# Reading substitutions in a minibinder for methionine–tRNA ligase

The target is methionine–tRNA ligase from the TACK group, possibly a single domain of it.

Target sequence: MAEEKNYISIDEFARIELRVGKVVEAEKIPGTRLLKLIVDLGGEKRQIISGIAEYYAPEEIIGKKVIVVANLKPKKIRGYLSEGMILAAGCDKGQRPVLVTVGDEAEPGWRVC

Starting binder sequence: GEEEEYLKTLKELLEEFREDLKKAVEKGSVKEALEAVEKVDKDIEDYADKYLTEKQKDIFYNVAFDGMLDILDEFKEKNPLIYRAVFAYIMN

Here is the predicted structure of the unmutated complex.
């Protein structure tokens, strides 16, 4: 058990840019299990392709605030550019993962610490 | 035919992923697990871009996506940290 702990330093954590985002558009990519999301990060919008968002109908995810890893290298997924990753909880529970969010007072673009 | 050939290739790529992921789990190395999924993802994309029509790509990527998740599920209990990291990669 002790050998499974893989500690990081605060400097390692600080390299990760976490931002509050708001899903402003969502669209199922036809013939796939992926959603194409447009996420507002407070002054810029980003396209994010997410398989974890497949557990959500587009209409139920539009308007949700999410936590975005904003400094991941962009990646092409099925020919679509993905410029971030959204966080979810419970990915190892055998049920629909739950999106990580913030309280109502947080605004798109705020940093998460 | 040709459809059988690309699905056979996909099975081979997925089996390589399984073996690479197994080794990473045995070592407890998140880094090697992420390298394994990055490699198979690239090999899948490279093969599809080089050899497949757009219609074939849709089938290929769906089977690949499902196959990678099925393989990852084999290790869910053995190393939850590796499971989460690779799951996040596949889903995003």
């Amino acid at each position: 058990m002790a050998e499974e702990k893989n500690y990081i330093s605060i400097d390692e954590f600080a390299r990760i840019e976490l931002r509050v985002g708001k899903v402003v558009e969502a669209e199922k990519i036809p013939g796939t299990r992926l959603l194409k999301l447009i996420v507002d990060l407070g002054g810029e919008k980003r396209q994010i392709i997410s398989g974890i968002a497949e557990y959500y109908a587009p209409e139920e995810i539009i308007g949700k605030k999410v936590i975005v890893v904003a400094n991941l290298k962009p990646k092409k997924i099925r020919g679509y550019l993905s410029e971030g990753m959204i966080l979810a909880a419970g990915c190892d529970k055998g049920q629909r993962p739950v999106l990580v969010t913030v309280g109502d007072e947080a605004e798109p673009g705020w940093r998460v610490c | 035919g040709e459809e059988e050939e690309y699905l056979k290739t996909l099975k081979e790529l997925l089996e390589e992923f399984r073996e690479d992921l197994k080794k990473a789990v045995e070592k407890g190395s998140v880094k090697e697990a992420l390298e394994a999924v990055e490699k198979v993802d690239k090999d899948i994309e490279d093969y599809a871009d080089k050899y497949l029509t757009e219609k074939q790509k849709d089938i290929f990527y769906n089977v690949a996506f499902d196959g990678m998740l099925d393989i990852l599920d084999e290790f869910k209990e053995k190393n939850p940290l590796i499971y989460r990291a690779v799951f996040a990669y596949i889903m995003n």

All structures here are computed, and the effects on binding are estimates drawn from them that no experiment has tested.

## The binder's tail and its third and fourth helices

If you try N92D in the loop that ends the binder, what outcome for binding do you anticipate?

Prediction: A decline. Neither the starting design nor this variant has a reliable placement on the target, so contacts cannot explain why trading a neutral amide for a negative charge hurts.

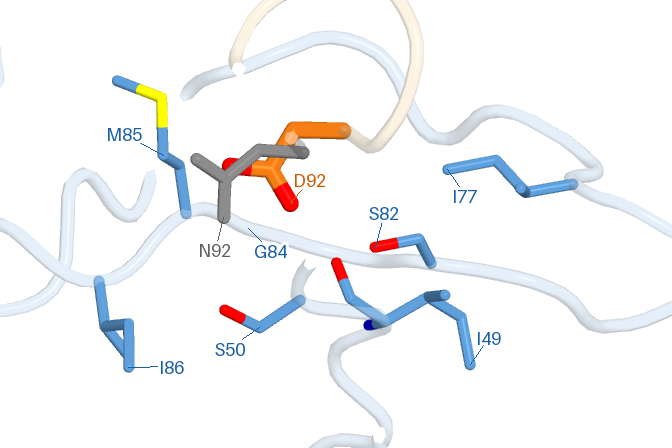
Binder substitution N92D, with the old side chain in gray, the new one in orange and target residues, including I49, I77 and M85, in blue. In every panel, a dashed line is a polar contact in that particular model; only those that persist from model to model count as bonds in the text.

How would you tag Y83R, in the binder's fourth helix: better, worse or tie?

Prediction: Tie. A flexible, positive side chain replaces an aromatic one, and the binder's position on the target stays uncertain. The starting design is kept.

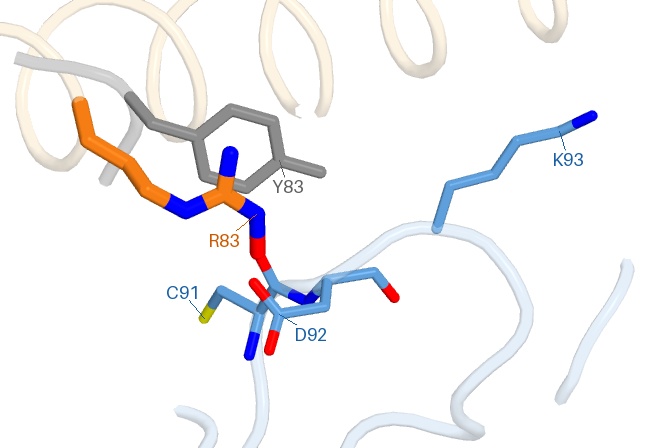
Binder substitution Y83R with target C91, D92 and K93.

Is the Y83M variant, changed at the same site, a weaker or stronger partner for the target?

Prediction: Apparently neither. Nonpolar methionine also leaves the placement unresolved, so these ties say little about what the site prefers in a well-defined complex.

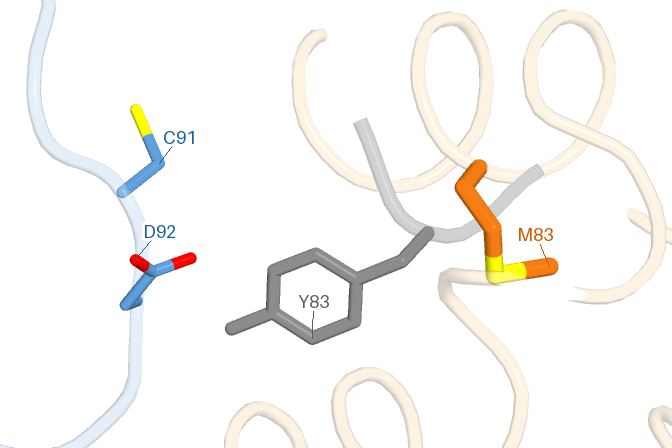
Binder substitution Y83M with target C91 and D92.

Gain, loss or no change from F65G, in the binder's third helix?

Prediction: Loss. Glycine removes the aromatic ring and tends to loosen helices. Either could matter, but there are no trustworthy contacts to check this against.

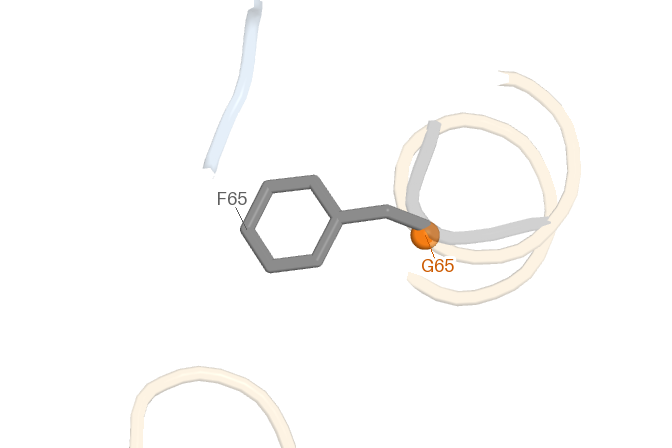
Binder substitution F65G, with the old binder laid onto the new pose and no target residue near enough to draw.

What would you expect F87Y, in the binder's fourth helix, to do to the strength of binding, if anything?

Prediction: Probably strengthen it greatly. The binder now takes a well-defined position, with its Y87 resting against target C91 and D92. Tyrosine adds only a hydroxyl, which may suit this partly polar loop, although no hydrogen bond from it is evident. This variant becomes the best design so far.

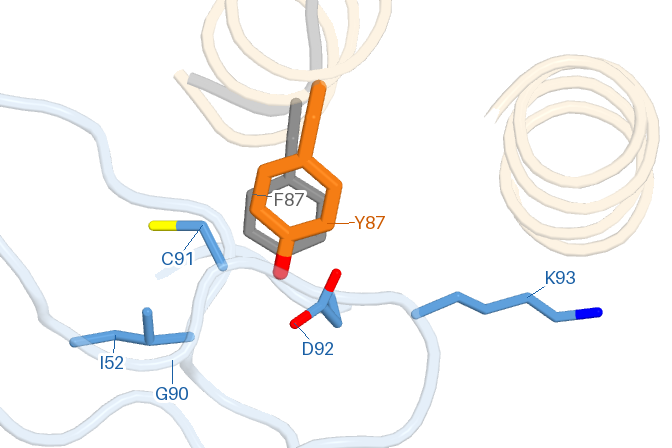
Binder substitution F87Y with target I52, G90, C91, D92 and K93.

## The target loop from C91 to K93

Does D70E, in the third helix, strengthen how the binder holds onto the target?

Prediction: No, binding stays roughly where it was. Binder D70 forms a salt bridge with target K93, whereas the longer glutamate simply lies against that lysine. The bridge seems dispensable, but with nothing gained, D70 stays.

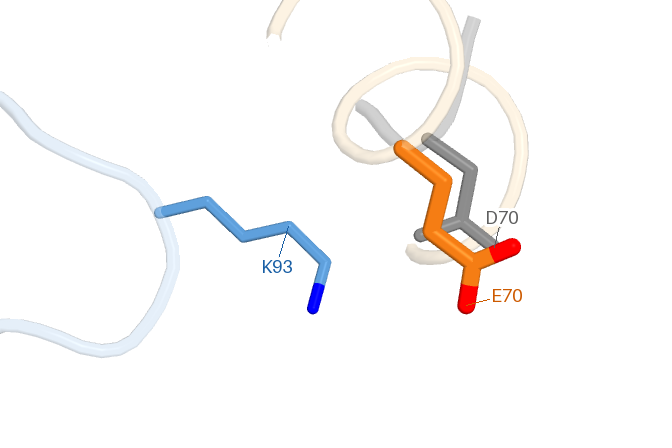
Binder substitution D70E with target K93.

If you try Y87A in the binder's fourth helix, what outcome do you anticipate?

Prediction: A steep decline. The ring that met target C91 and D92 is gone, and the binder's placement is uncertain again. Since phenylalanine also falls short here, the ring and hydroxyl together seem to matter.

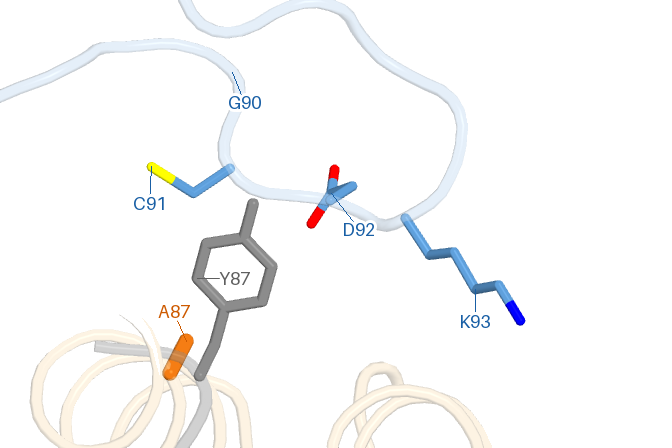
Binder substitution Y87A with target G90, C91, D92 and K93.

Which tag fits D70L, back in the binder's third helix: better, worse or tie?

Prediction: Worse. Leucine gives up the salt bridge and only grazes target K93, while neighboring binder L69 loses its own contact with that lysine. Glutamate drops the bridge without penalty, so the wider loss of contact may be the cause.

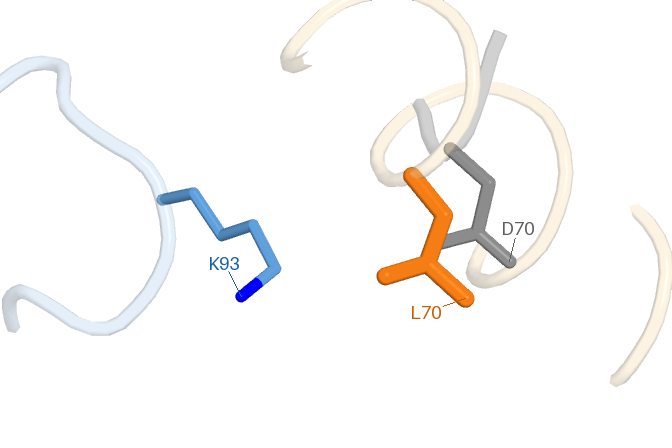
Binder substitution D70L with target K93.

## The third helix and the target loop around R33

Is the F65W variant, with a larger ring in the binder's third helix, a weaker or stronger partner?

Prediction: Stronger, it appears. Phenylalanine leans on target R33 alone, while tryptophan also reaches target L34 and G51. A broader ring probably covers this patch more fully, consistent with glycine's poor showing. F65W joins F87Y in the best design so far.

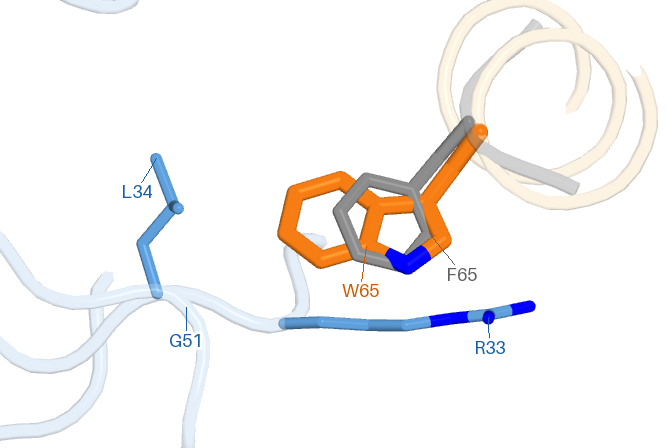
Binder substitution F65W with target R33, L34 and G51.

Gain, loss or no change from D66I, one position further along the binder?

Prediction: A large loss. Isoleucine still touches target R33 but cannot replace aspartate's salt bridge to it. Bridges from binder D58 to target R78 and from binder K76 to target D92 also vanish, suggesting that D66 helps align the wider interface.

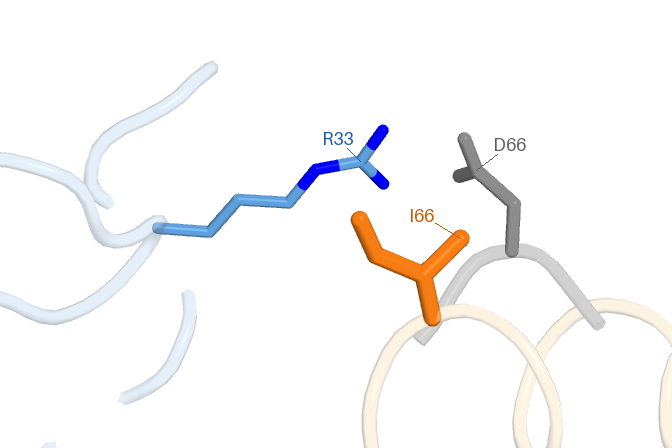
Binder substitution D66I with target R33.

What would you expect M68K, also in the binder's third helix, to do to binding?

Prediction: Probably strengthen it. Neither methionine nor lysine makes lasting contact with the target, and binder N62 loses a hydrogen bond to target R33, so the contacts do not explain the gain. M68K is carried forward with F65W and F87Y.

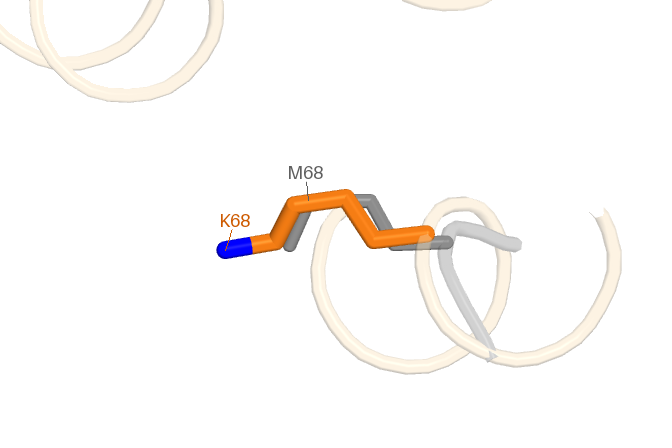
Binder substitution M68K, with no target residue near enough to draw.

Does D58N, earlier in that helix, strengthen the binder's hold on the target?

Prediction: No, binding stays about the same. Both residues sit against target G31, and the salt bridge to target R78 becomes a hydrogen bond. A neutral polar partner seems sufficient here, though the substitution is not adopted.

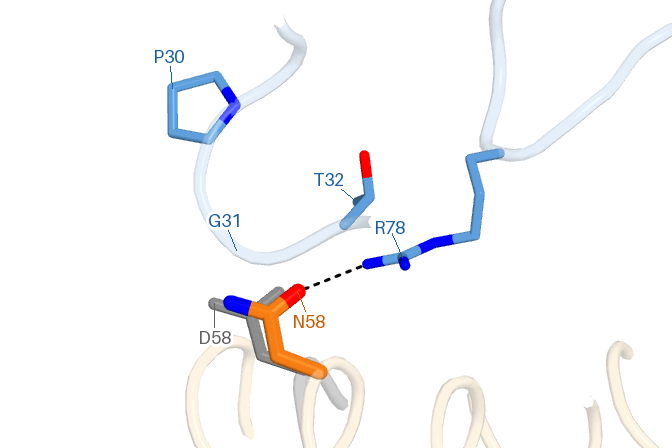
Binder substitution D58N with target P30, G31, T32 and R78.

## The binder's C-terminal end and the target's charged side chains

If you try N92Q in the binder's terminal loop, what outcome do you anticipate?

Prediction: Essentially no change. Asparagine rests on target M85, whereas the longer glutamine just brushes target I49, S50, G51, K75 and I77. Binder Y89 trades its packing and backbone hydrogen bond with target K75 for another hydrogen bond to that residue, and binder M91 stops packing against target G51. The rearrangement brings no net benefit, so N92 stays.

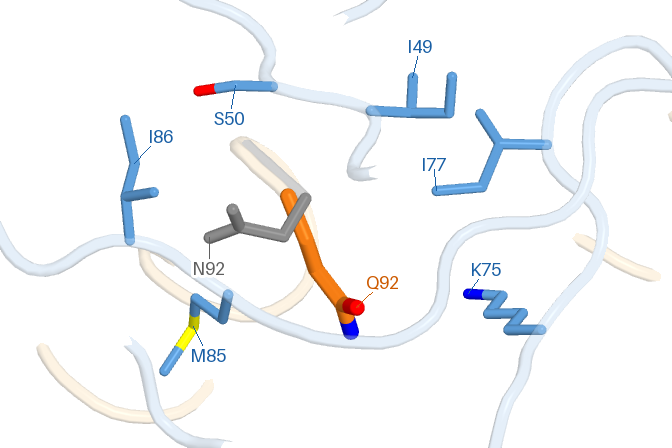
Binder substitution N92Q with target I49, S50, K75, I77, M85 and I86.

How would you tag D66L, in the binder's third helix: better, worse or tie?

Prediction: Much worse. Plain contact replaces the salt bridge to target R33. Binder W65 also loses target L34 and G51, and binder M91 no longer nestles against target G51. Leucine suits helices better than isoleucine yet fares badly too, pointing to the missing carboxylate as the likely problem.

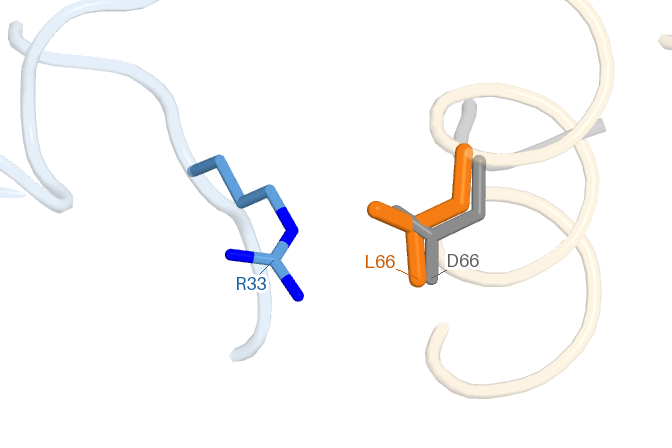
Binder substitution D66L with target R33.

Is the Y89F variant, altered in the binder's fourth helix, a weaker or stronger partner?

Prediction: Apparently neither. Phenylalanine keeps both the packing and the backbone hydrogen bond with target K75. Unlike at binder position 87, the hydroxyl seems to add little. Y89 is retained.

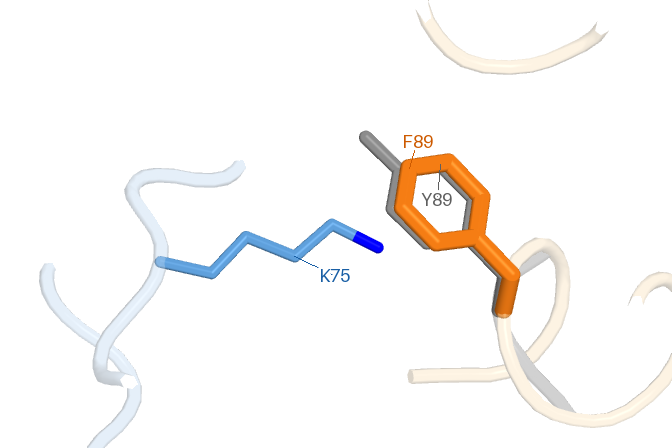
Binder substitution Y89F with target K75.

Gain, loss or no change from K76L, in the binder's third helix?

Prediction: Loss. Lysine forms a salt bridge with target D92, which leucine hardly reaches. A nonpolar side chain probably offers this acidic residue too little to make up for the lost charge pairing.

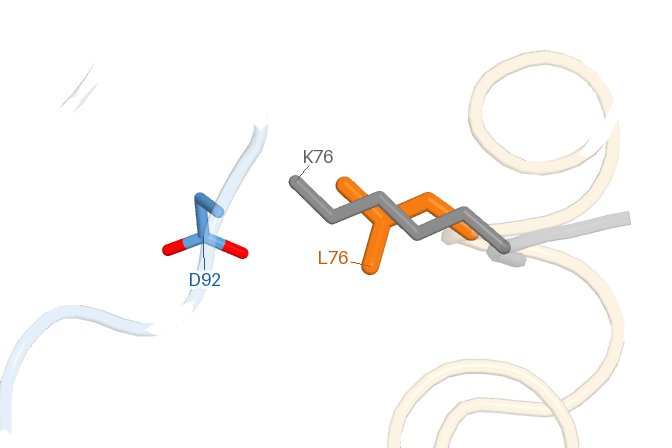
Binder substitution K76L with target D92.

Does D70W, in the same helix, strengthen how the binder holds onto the target?

Prediction: No, binding remains roughly level. Tryptophan exchanges the salt bridge for a glancing contact with target K93 and is not adopted. Unlike leucine, it leaves the contact between binder L69 and target K93 intact, which may explain the difference.

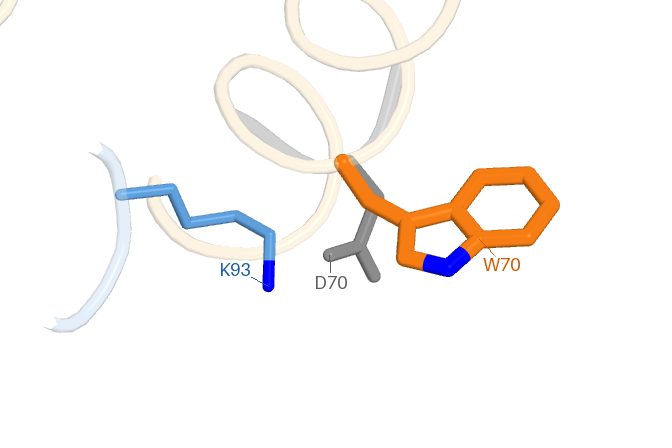
Binder substitution D70W with target K93.

## The interface as a whole

The best design overall carries F65W, M68K and F87Y. It is predicted to be a far better binder than the starting design, and its interface is modeled with confidence.

Final binder sequence: GEEEEYLKTLKELLEEFREDLKKAVEKGSVKEALEAVEKVDKDIEDYADKYLTEKQKDIFYNVAWDGKLDILDEFKEKNPLIYRAVYAYIMN

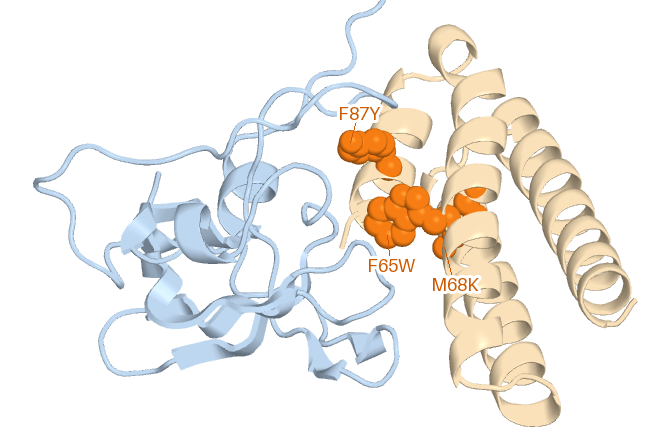
The final complex, with the target in pale blue, the binder in pale orange and the side chains changed by F65W, M68K and F87Y as orange spheres.

The predictions favor aromatic rings set against the target's loops, supported by specific charge pairs. On the binder, that means tyrosine at 87 against target C91 and D92, and tryptophan at 65 across target R33, L34 and G51. It also means aspartate at 66 to pair with target R33, and lysine at 76 to pair with target D92. Lysine is preferred to methionine at binder position 68, for reasons the contacts leave open.

Other binder positions appear more forgiving: 58 accepts aspartate or asparagine, 70 aspartate, glutamate or tryptophan, 89 tyrosine or phenylalanine, and 92 asparagine or glutamine.

Above all, the predictions argue against giving the binder isoleucine or leucine at 66, or alanine or phenylalanine at 87. They also disfavor leucine at 70 or 76 and, on evidence from designs with uncertain placement, glycine at 65 and aspartate at 92.